A binder for this site on the MIP18 family-like domain-containing protein from Deinococci must cover exposed aromatic and aliphatic side chains, mostly on loops, while accommodating the charges and backbone polar groups among them. Structures and outcomes here are computed rather than measured, so every binding effect is a prediction.

Target sequence: MPQRCAQPARRRAAAGKRLQRRGQPPGRHERLGRRRPALGARPMTLPSEAQVLEALKVVKDPEIPVNVVDLGLIYGVDILEDGNVDITMTLTSVGCPVQDLIRADAEMAVGRLDGVEGVNVEFVWTPPWGPDKMTEDGKRQMRMFGFNV

The starting design, a 93-residue minibinder, meets the target mainly through helices 1 and 3: DPFKDAFRRLHDEAAETYEASDRMPHAEAIRRLERVVRRMERGLAEFPAASRRRLEGAGAAYEAVLDEIEHVGVYLMFAYKFAVSALEFVRSQ

Co-folded model of the target and the binder:
């Protein structure tokens, strides 16, 4: 079967593509007191799980117009000492174009964070997703679309 | 809930077959997924009548039971959608 959704079969295989270089994010228009001079003390070199999850909120499921975090599709985030971020997630259905789109969006969103050297997204299908995995914001949005969740 | 438990097991069978489909005979993968989908369709057909019986017995808990039935129904729908998508994918290979 040539079309297994063309996903990298293993972790780390495609993470070599750097989505973002290390360094200062120059786009910070600072509040006046704290700017971006080249400070001797740097912020944290690795992102936190919370920062990764927040970045993932820009990624939306193309079938359910709610972000992947609020839908409860993110099953795990592992931030490695070398700056690689491993994301384990699911979807409500399989399909190569959807998986490729979500992977690319997640890699871009997380790859922009300071300290991230690479991003690997692994799709898993167990345990099954269900509406109980959604955040309260996700459930509220689903109710607006008519689902009783 | 016996429907949710059954659909969890059926989903897991579909997911396992989907992930192993390139390592088994193609027709076998399709047969396994077709069986999962058929069993889910039977469960979906039975769920309304089973739900009505629960509601008839609910008494003062009617609203809580109704809410639970509706949440379970959403779970069943998405598990079915997943299994159908797996079958469609394997058939296309």
């Amino acid at each position: 079967m040539p079309q297994r959704c063309a996903q990298p079969a293993r972790r780390r295989a495609a993470a070599g593509k750097r989505l973002q270089r290390r360094g200062q994010p120059p786009g910070r228009h600072e509040r006046l007191g704290r700017r971006r001079p080249a400070l001797g003390a740097r912020p944290m070199t690795l992102p936190s799980e919370a920062q990764v999850l927040e970045a993932l909120k820009v990624v939306k499921d193309p079938e359910i117009p709610v972000n992947v975090v609020d839908l409860g599709l993110i099953y795990g985030v592992d931030i490695l000492e070398d700056g690689n971020v491993d994301i384990t997630m699911t979807l409500t259905s399989v399909g190569c174009p959807v998986q490729d789109l979500i992977r690319a969006d997640a890699e871009m969103a997380v790859g922009r964070l300071d300290g991230v050297e690479g991003v690997n997204v692994e799709f898993v299908w167990t345990p099954p997703w269900g509406p109980d995995k959604m955040t309260e914001d996700g459930k509220r949005q689903m109710r607006m679309f008519g689902f009783n969740v | 809930d016996p429907f949710k438990d059954a659909f969890r097991r059926l989903h897991d069978e579909a997911a396992e077959t989907y992930e192993a489909s390139d390592r088994m005979p193609h027709a076998e993968a399709i047969r396994r997924l077709e069986r999962v989908v058929r069993r889910m369709e039977r469960g979906l057909a039975e769920f309304p009548a089973a739900s009505r019986r629960r509601l008839e017995g609910a008494g003062a808990a009617y609203e809580a039971v109704l809410d639970e039935i509706e949440h379970v129904g959403v779970y069943l729908m998405f598990a079915y959608k997943f299994a159908v998508s797996a079958l469609e994918f394997v058939r296309s290979q």

Each mutant carries one swap in the best binder so far, the incumbent, and is compared with it.

## Asp22→Arg

Binder loop residue Asp22 forms a salt bridge with target Arg4. Adding Asp22→Arg should leave predicted binding about the same. Arg22 still packs against Arg4 without the bridge, suggesting that this charge pair contributes little.

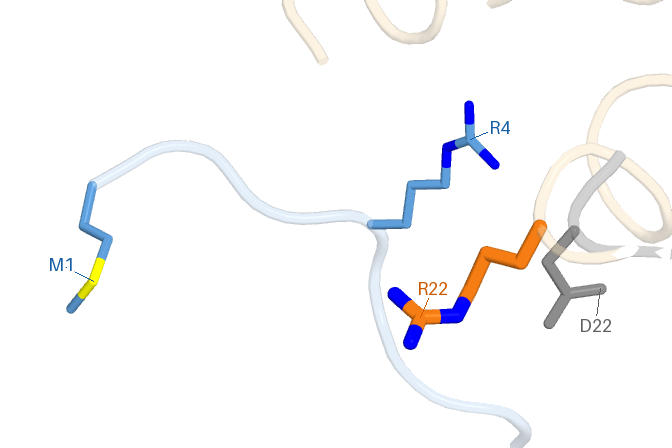
Asp22→Arg near target Met1 and Arg4, with the old side chain gray, the new one orange and target residues blue. The close-ups each come from a single predicted structure, whose polar contacts are dashed; the description keeps to bonds found in a majority of the models.

## Gln93→His

The binder's last residue, Gln93, grazes target Met1, Pro2 and Gln3. Our model estimates that Gln93→His leaves binding essentially unchanged. Histidine stays just as peripheral, and new packing between binder Tyr18 and target Arg4 brings no evident benefit.

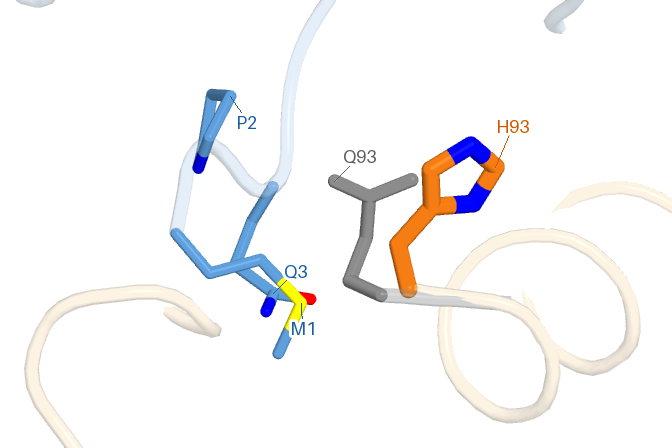
Gln93→His near target Met1, Pro2 and Gln3.

## Phe78→Glu

On binder helix 3, Phe78 nestles among target Ile64, Thr92, Trp129, Met142 and Phe147. Swap in Phe78→Glu and predicted binding ends up far weaker. The mutant cannot be placed reliably on the target, probably because burying a carboxylate in this largely nonpolar pocket is costly.

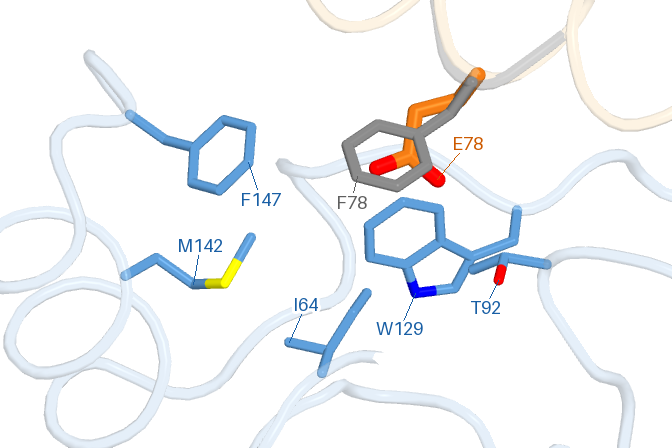
Phe78→Glu laid onto the incumbent's pose, with target Ile64, Thr92, Trp129, Met142 and Phe147.

## Ser85→Trp

Binder Ser85, on helix 3, lies against target Ser93 and hydrogen-bonds to the Val94 backbone. The expected effect of Ser85→Trp is much weaker binding. No dependable binding mode emerges. The indole likely crowds a close approach while removing the hydroxyl's bond.

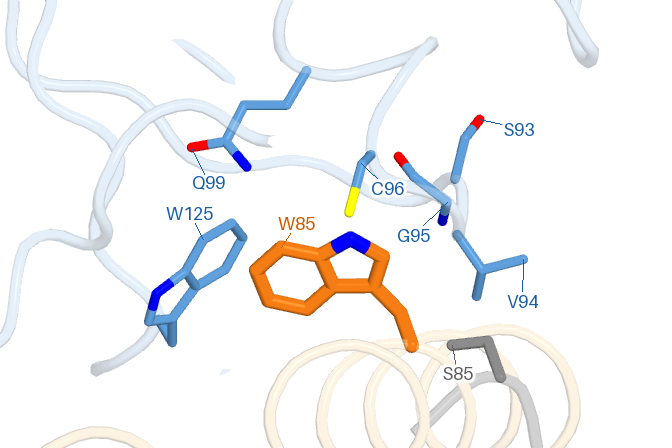
Ser85→Trp near target Ser93, Val94, Cys96 and Trp125.

## Tyr18→Gln

Tyr18, on binder helix 1, covers target Val94 and Trp125. Modelling Tyr18→Gln suggests far poorer binding. Glutamine only brushes that pair, and the binder shifts. Its His11 and Lys81 lose hydrogen bonds to the target's Trp125 backbone and Ser93, respectively, and its Met77 leaves target Phe147. A polar amide appears to cover this hydrophobic patch poorly.

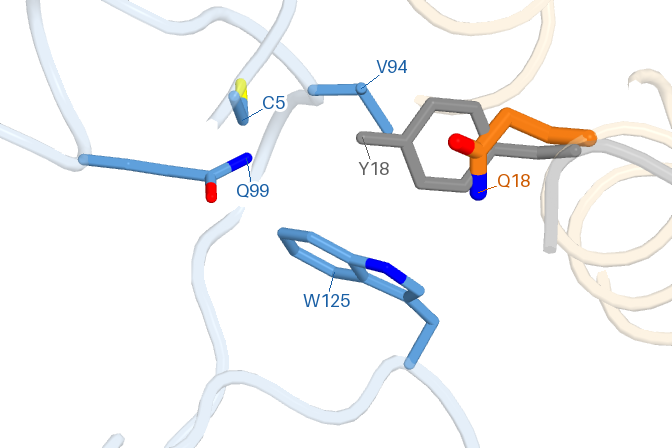
Tyr18→Gln near target Cys5, Val94, Gln99 and Trp125.

## Phe78→Leu

Binder Phe78 fills the target pocket that includes Ile64, Trp129 and Met142. Adding Phe78→Leu is predicted to make binding far weaker. Leucine packs against only target Trp129 and Pro131, and binder Tyr75, Met77 and Lys81 also lose contacts. Hydrophobicity alone seems insufficient without the ring's reach.

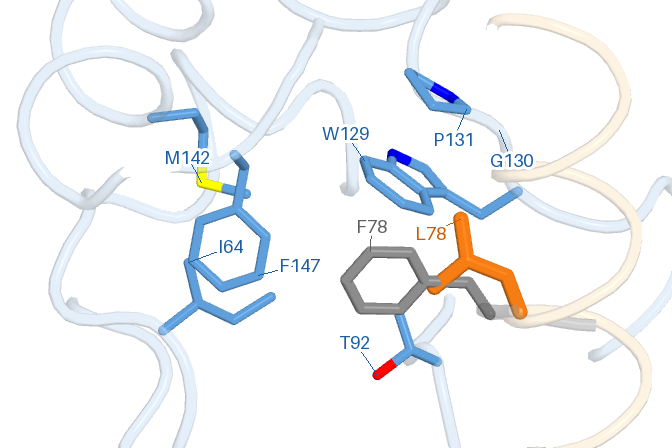
Phe78→Leu near target Ile64, Trp129, Pro131, Met142 and Phe147.

## Gln93→Met

Binder Gln93 lightly touches the target's first three residues. Our model estimates no appreciable change in binding from Gln93→Met. Methionine skims only target Pro2, so its nonpolar side chain presumably buries little surface.

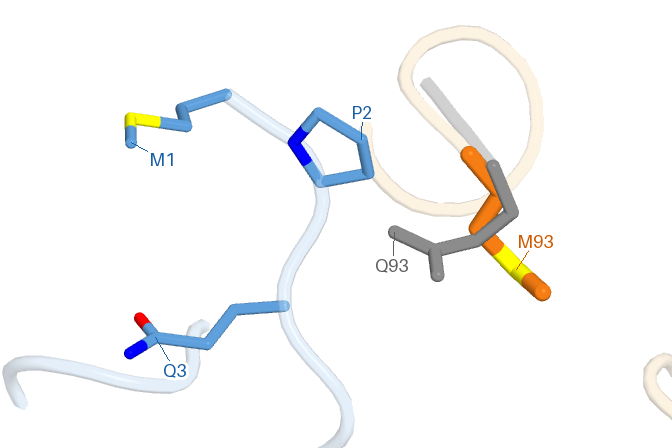
Gln93→Met near target Met1, Pro2 and Gln3.

## Asp22→Glu

Binder Asp22 packs against target Arg4 and pairs with its charge. Swap in Asp22→Glu and the mutant is expected to bind much like the incumbent. Glutamate loses the bridge and merely grazes target Gln3, again implying that the pairing is dispensable.

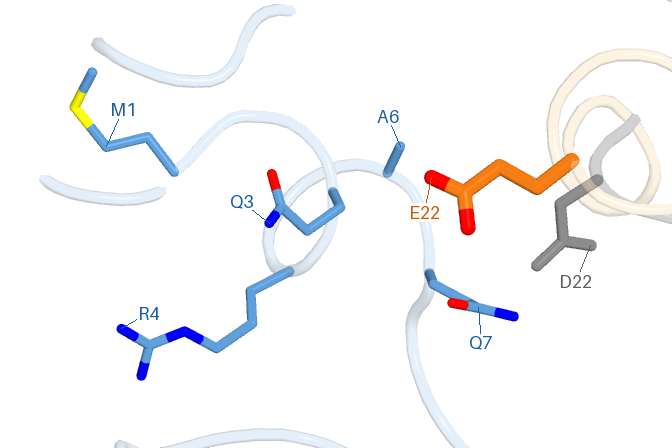
Asp22→Glu near target Met1, Gln3 and Arg4.

## Ala15→Leu

The methyl group of Ala15, on binder helix 1, rests against target Trp125. The predicted effect of Ala15→Leu is that binding gets much weaker. The complex is too uncertain to assign contacts, but leucine plausibly needs more room than the gap between helix and indole allows.

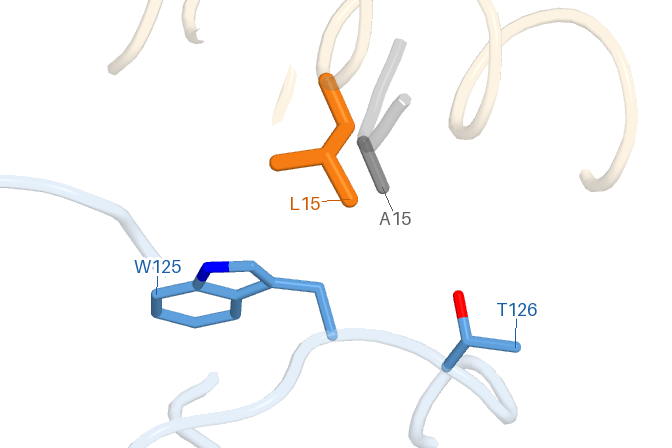
Ala15→Leu near target Trp125 and Thr126.

## Arg8→Tyr

Arg8, on binder helix 1, lies against target Pro128. Modelling Arg8→Tyr suggests better binding, and this mutant becomes the incumbent. Tyrosine keeps the proline contact, perhaps more favorably because aromatic faces stack well on proline rings. Binder Asp12 gains packing with target Pro128, as does binder Val74 with target Phe147, and binder Asp67 hydrogen-bonds to target Asn148. Binder His11 and Lys81 each give up a hydrogen bond.

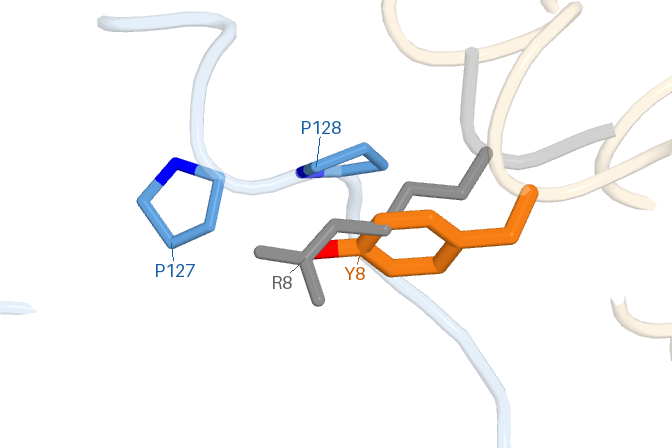
Arg8→Tyr near target Pro127 and Pro128.

## Glu70→Asp

Glu70, on binder helix 3, packs against and hydrogen-bonds to target Asn148. Adding Glu70→Asp should make little difference to predicted binding. The shorter aspartate keeps only the packing. Binder Tyr75 gains contacts with target Asp132 while binder Val74 and Phe82 lose some packing, so the changes may offset one another.

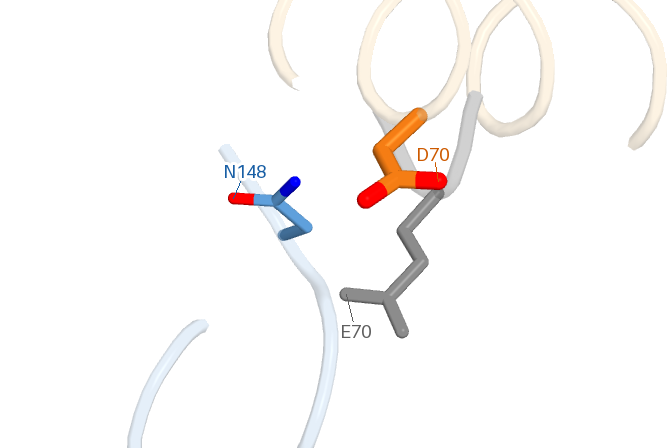
Glu70→Asp near target Asn148.

## Phe78→Leu with Tyr8 present

In the Tyr8 incumbent, binder Phe78 contacts target Ile64, Trp129, Pro131 and Met142. Our model estimates that Phe78→Leu sharply diminishes binding. Leucine retains Trp129 and Pro131 but misses Ile64 and Met142, and binder Asp12, Ala15 and Asp67 lose contacts. New hydrogen bonds from binder His11 and Tyr75 apparently cannot compensate for an underfilled pocket.

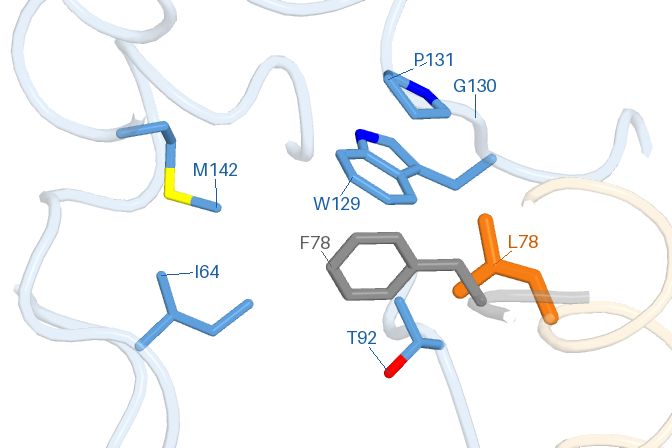
Phe78→Leu near target Ile64, Trp129, Pro131 and Met142.

## His71→Ser

His71, on binder helix 3, makes only glancing contact with target Asn148 and Val149 in the incumbent. Swap in His71→Ser and computed binding stays about level. Serine just reaches Asn148, and the imidazole probably had little to contribute.

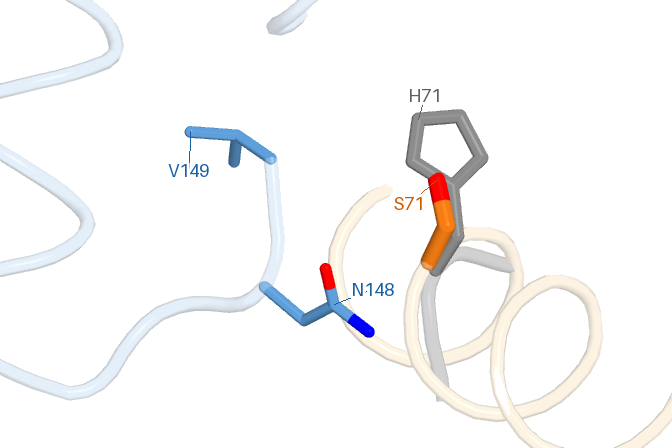
His71→Ser near target Asn148 and Val149.

## Phe78→Val

The ring of binder Phe78 spans target Ile64, Trp129, Pro131 and Met142. The expected effect of Phe78→Val is a large loss of binding. Valine reaches only target Thr92 and Trp129, and binder Asp12, Asp67 and Val74 lose the contacts that arrived with Tyr8. Like leucine, valine appears too small for the pocket.

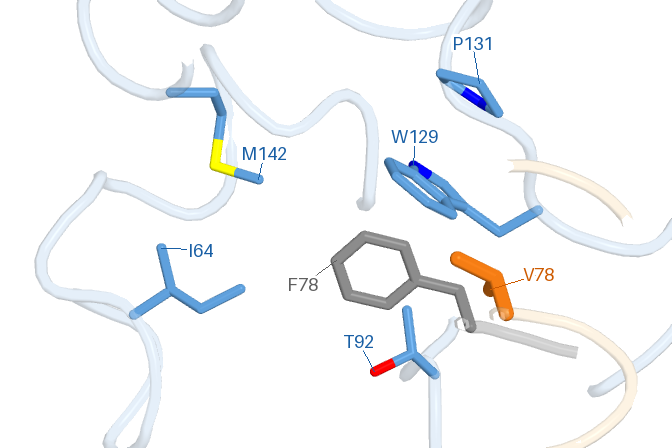
Phe78→Val near target Ile64, Thr92, Trp129, Pro131 and Met142.

## Tyr18→Leu

Binder Tyr18 sits against target Val94 and Trp125. Modelling Tyr18→Leu suggests better binding, and the swap joins Tyr8 in the incumbent. Leucine keeps both contacts, while binder Glu19 gains hydrogen bonds to the backbone and side chain of target Thr126. Given the glutamine result, this patch seems to need nonpolar cover rather than a ring, and a more compact residue may let helix 1 settle better.

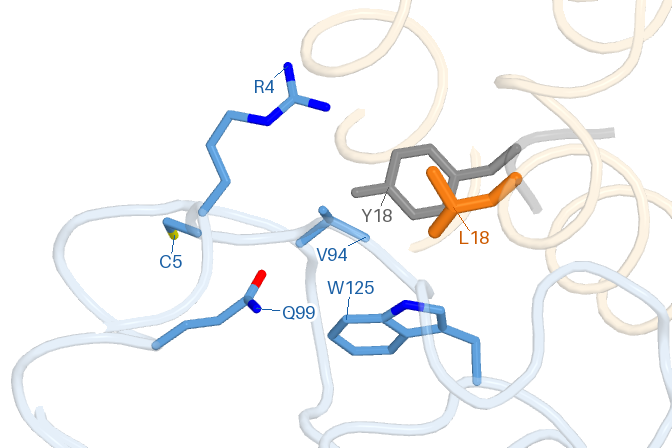
Tyr18→Leu near target Arg4, Cys5, Val94, Gln99 and Trp125.

## Glu70→Ala

Binder Glu70 meets target Asn148 through packing and a hydrogen bond. Adding Glu70→Ala is predicted to leave binding much as it is. Alanine still touches Asn148, but the hydrogen bonds to it from binder positions 67 and 70 disappear. They may be worth little because water can replace them.

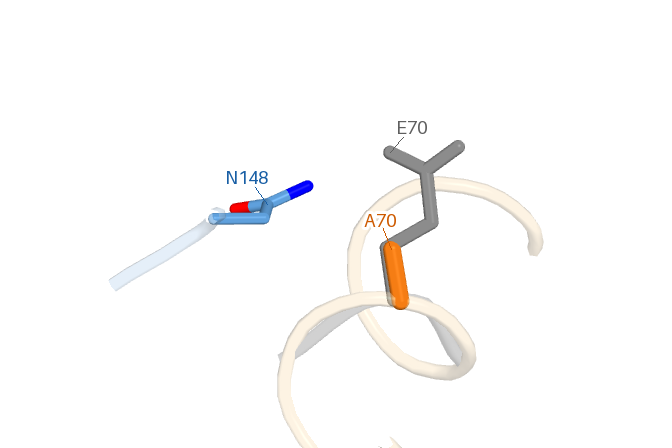
Glu70→Ala near target Asn148.

## Ala79→Asp

Ala79, on binder helix 3, has no consistent contact with the target. Our model estimates that Ala79→Asp boosts binding, and the swap is carried forward. Aspartate only grazes target Trp129, so its own contacts do not explain the gain. The effect may be indirect: binder Tyr75 gains packing and a hydrogen bond with target Asp132, and binder Lys81 forms a salt bridge with target Glu63. Meanwhile, binder Lys4 loses its bridge to Asp132, and binder Glu70 its hydrogen bond to target Asn148.

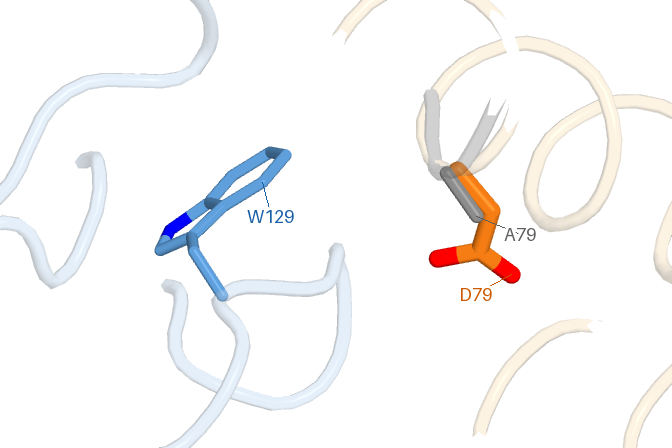
Ala79→Asp near target Trp129.

## What the target favors

The best design carries Arg8→Tyr + Tyr18→Leu + Ala79→Asp. It is predicted to bind far better than the start, through a confidently modelled interface.

Final sequence: DPFKDAFYRLHDEAAETLEASDRMPHAEAIRRLERVVRRMERGLAEFPAASRRRLEGAGAAYEAVLDEIEHVGVYLMFDYKFAVSALEFVRSQ

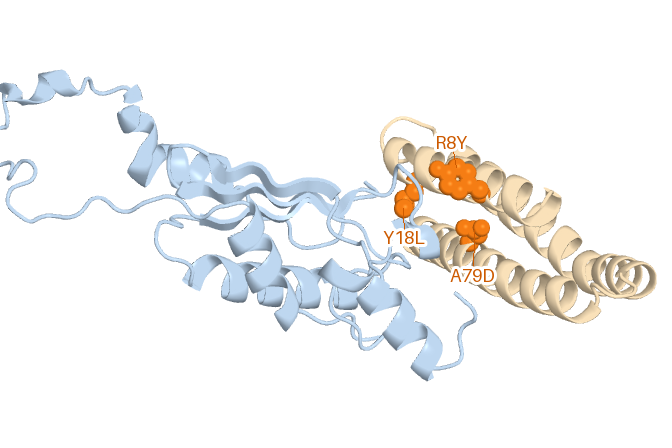
The final complex, with the target pale blue, the binder pale orange and side chains that differ from the start as orange spheres.

The predictions favor closely fitted nonpolar contacts on both helices. On binder helix 1, they prefer an aromatic ring at position 8 against target Pro128, a small residue at 15 against target Trp125, and leucine at 18 over target Val94 and Trp125. On helix 3, they favor phenylalanine at 78, reaching target Ile64 and Met142, and a small hydrogen-bonding serine at 85 beside the target's Val94 backbone. Aspartate is preferred to alanine at 79, for uncertain reasons.

The models argue against bulk at binder positions 15 and 85, a polar amide at 18, and a charged or smaller side chain at 78. The swaps tried at positions 22, 70, 71 and 93 make little predicted difference, suggesting more freedom at the edges of the interface.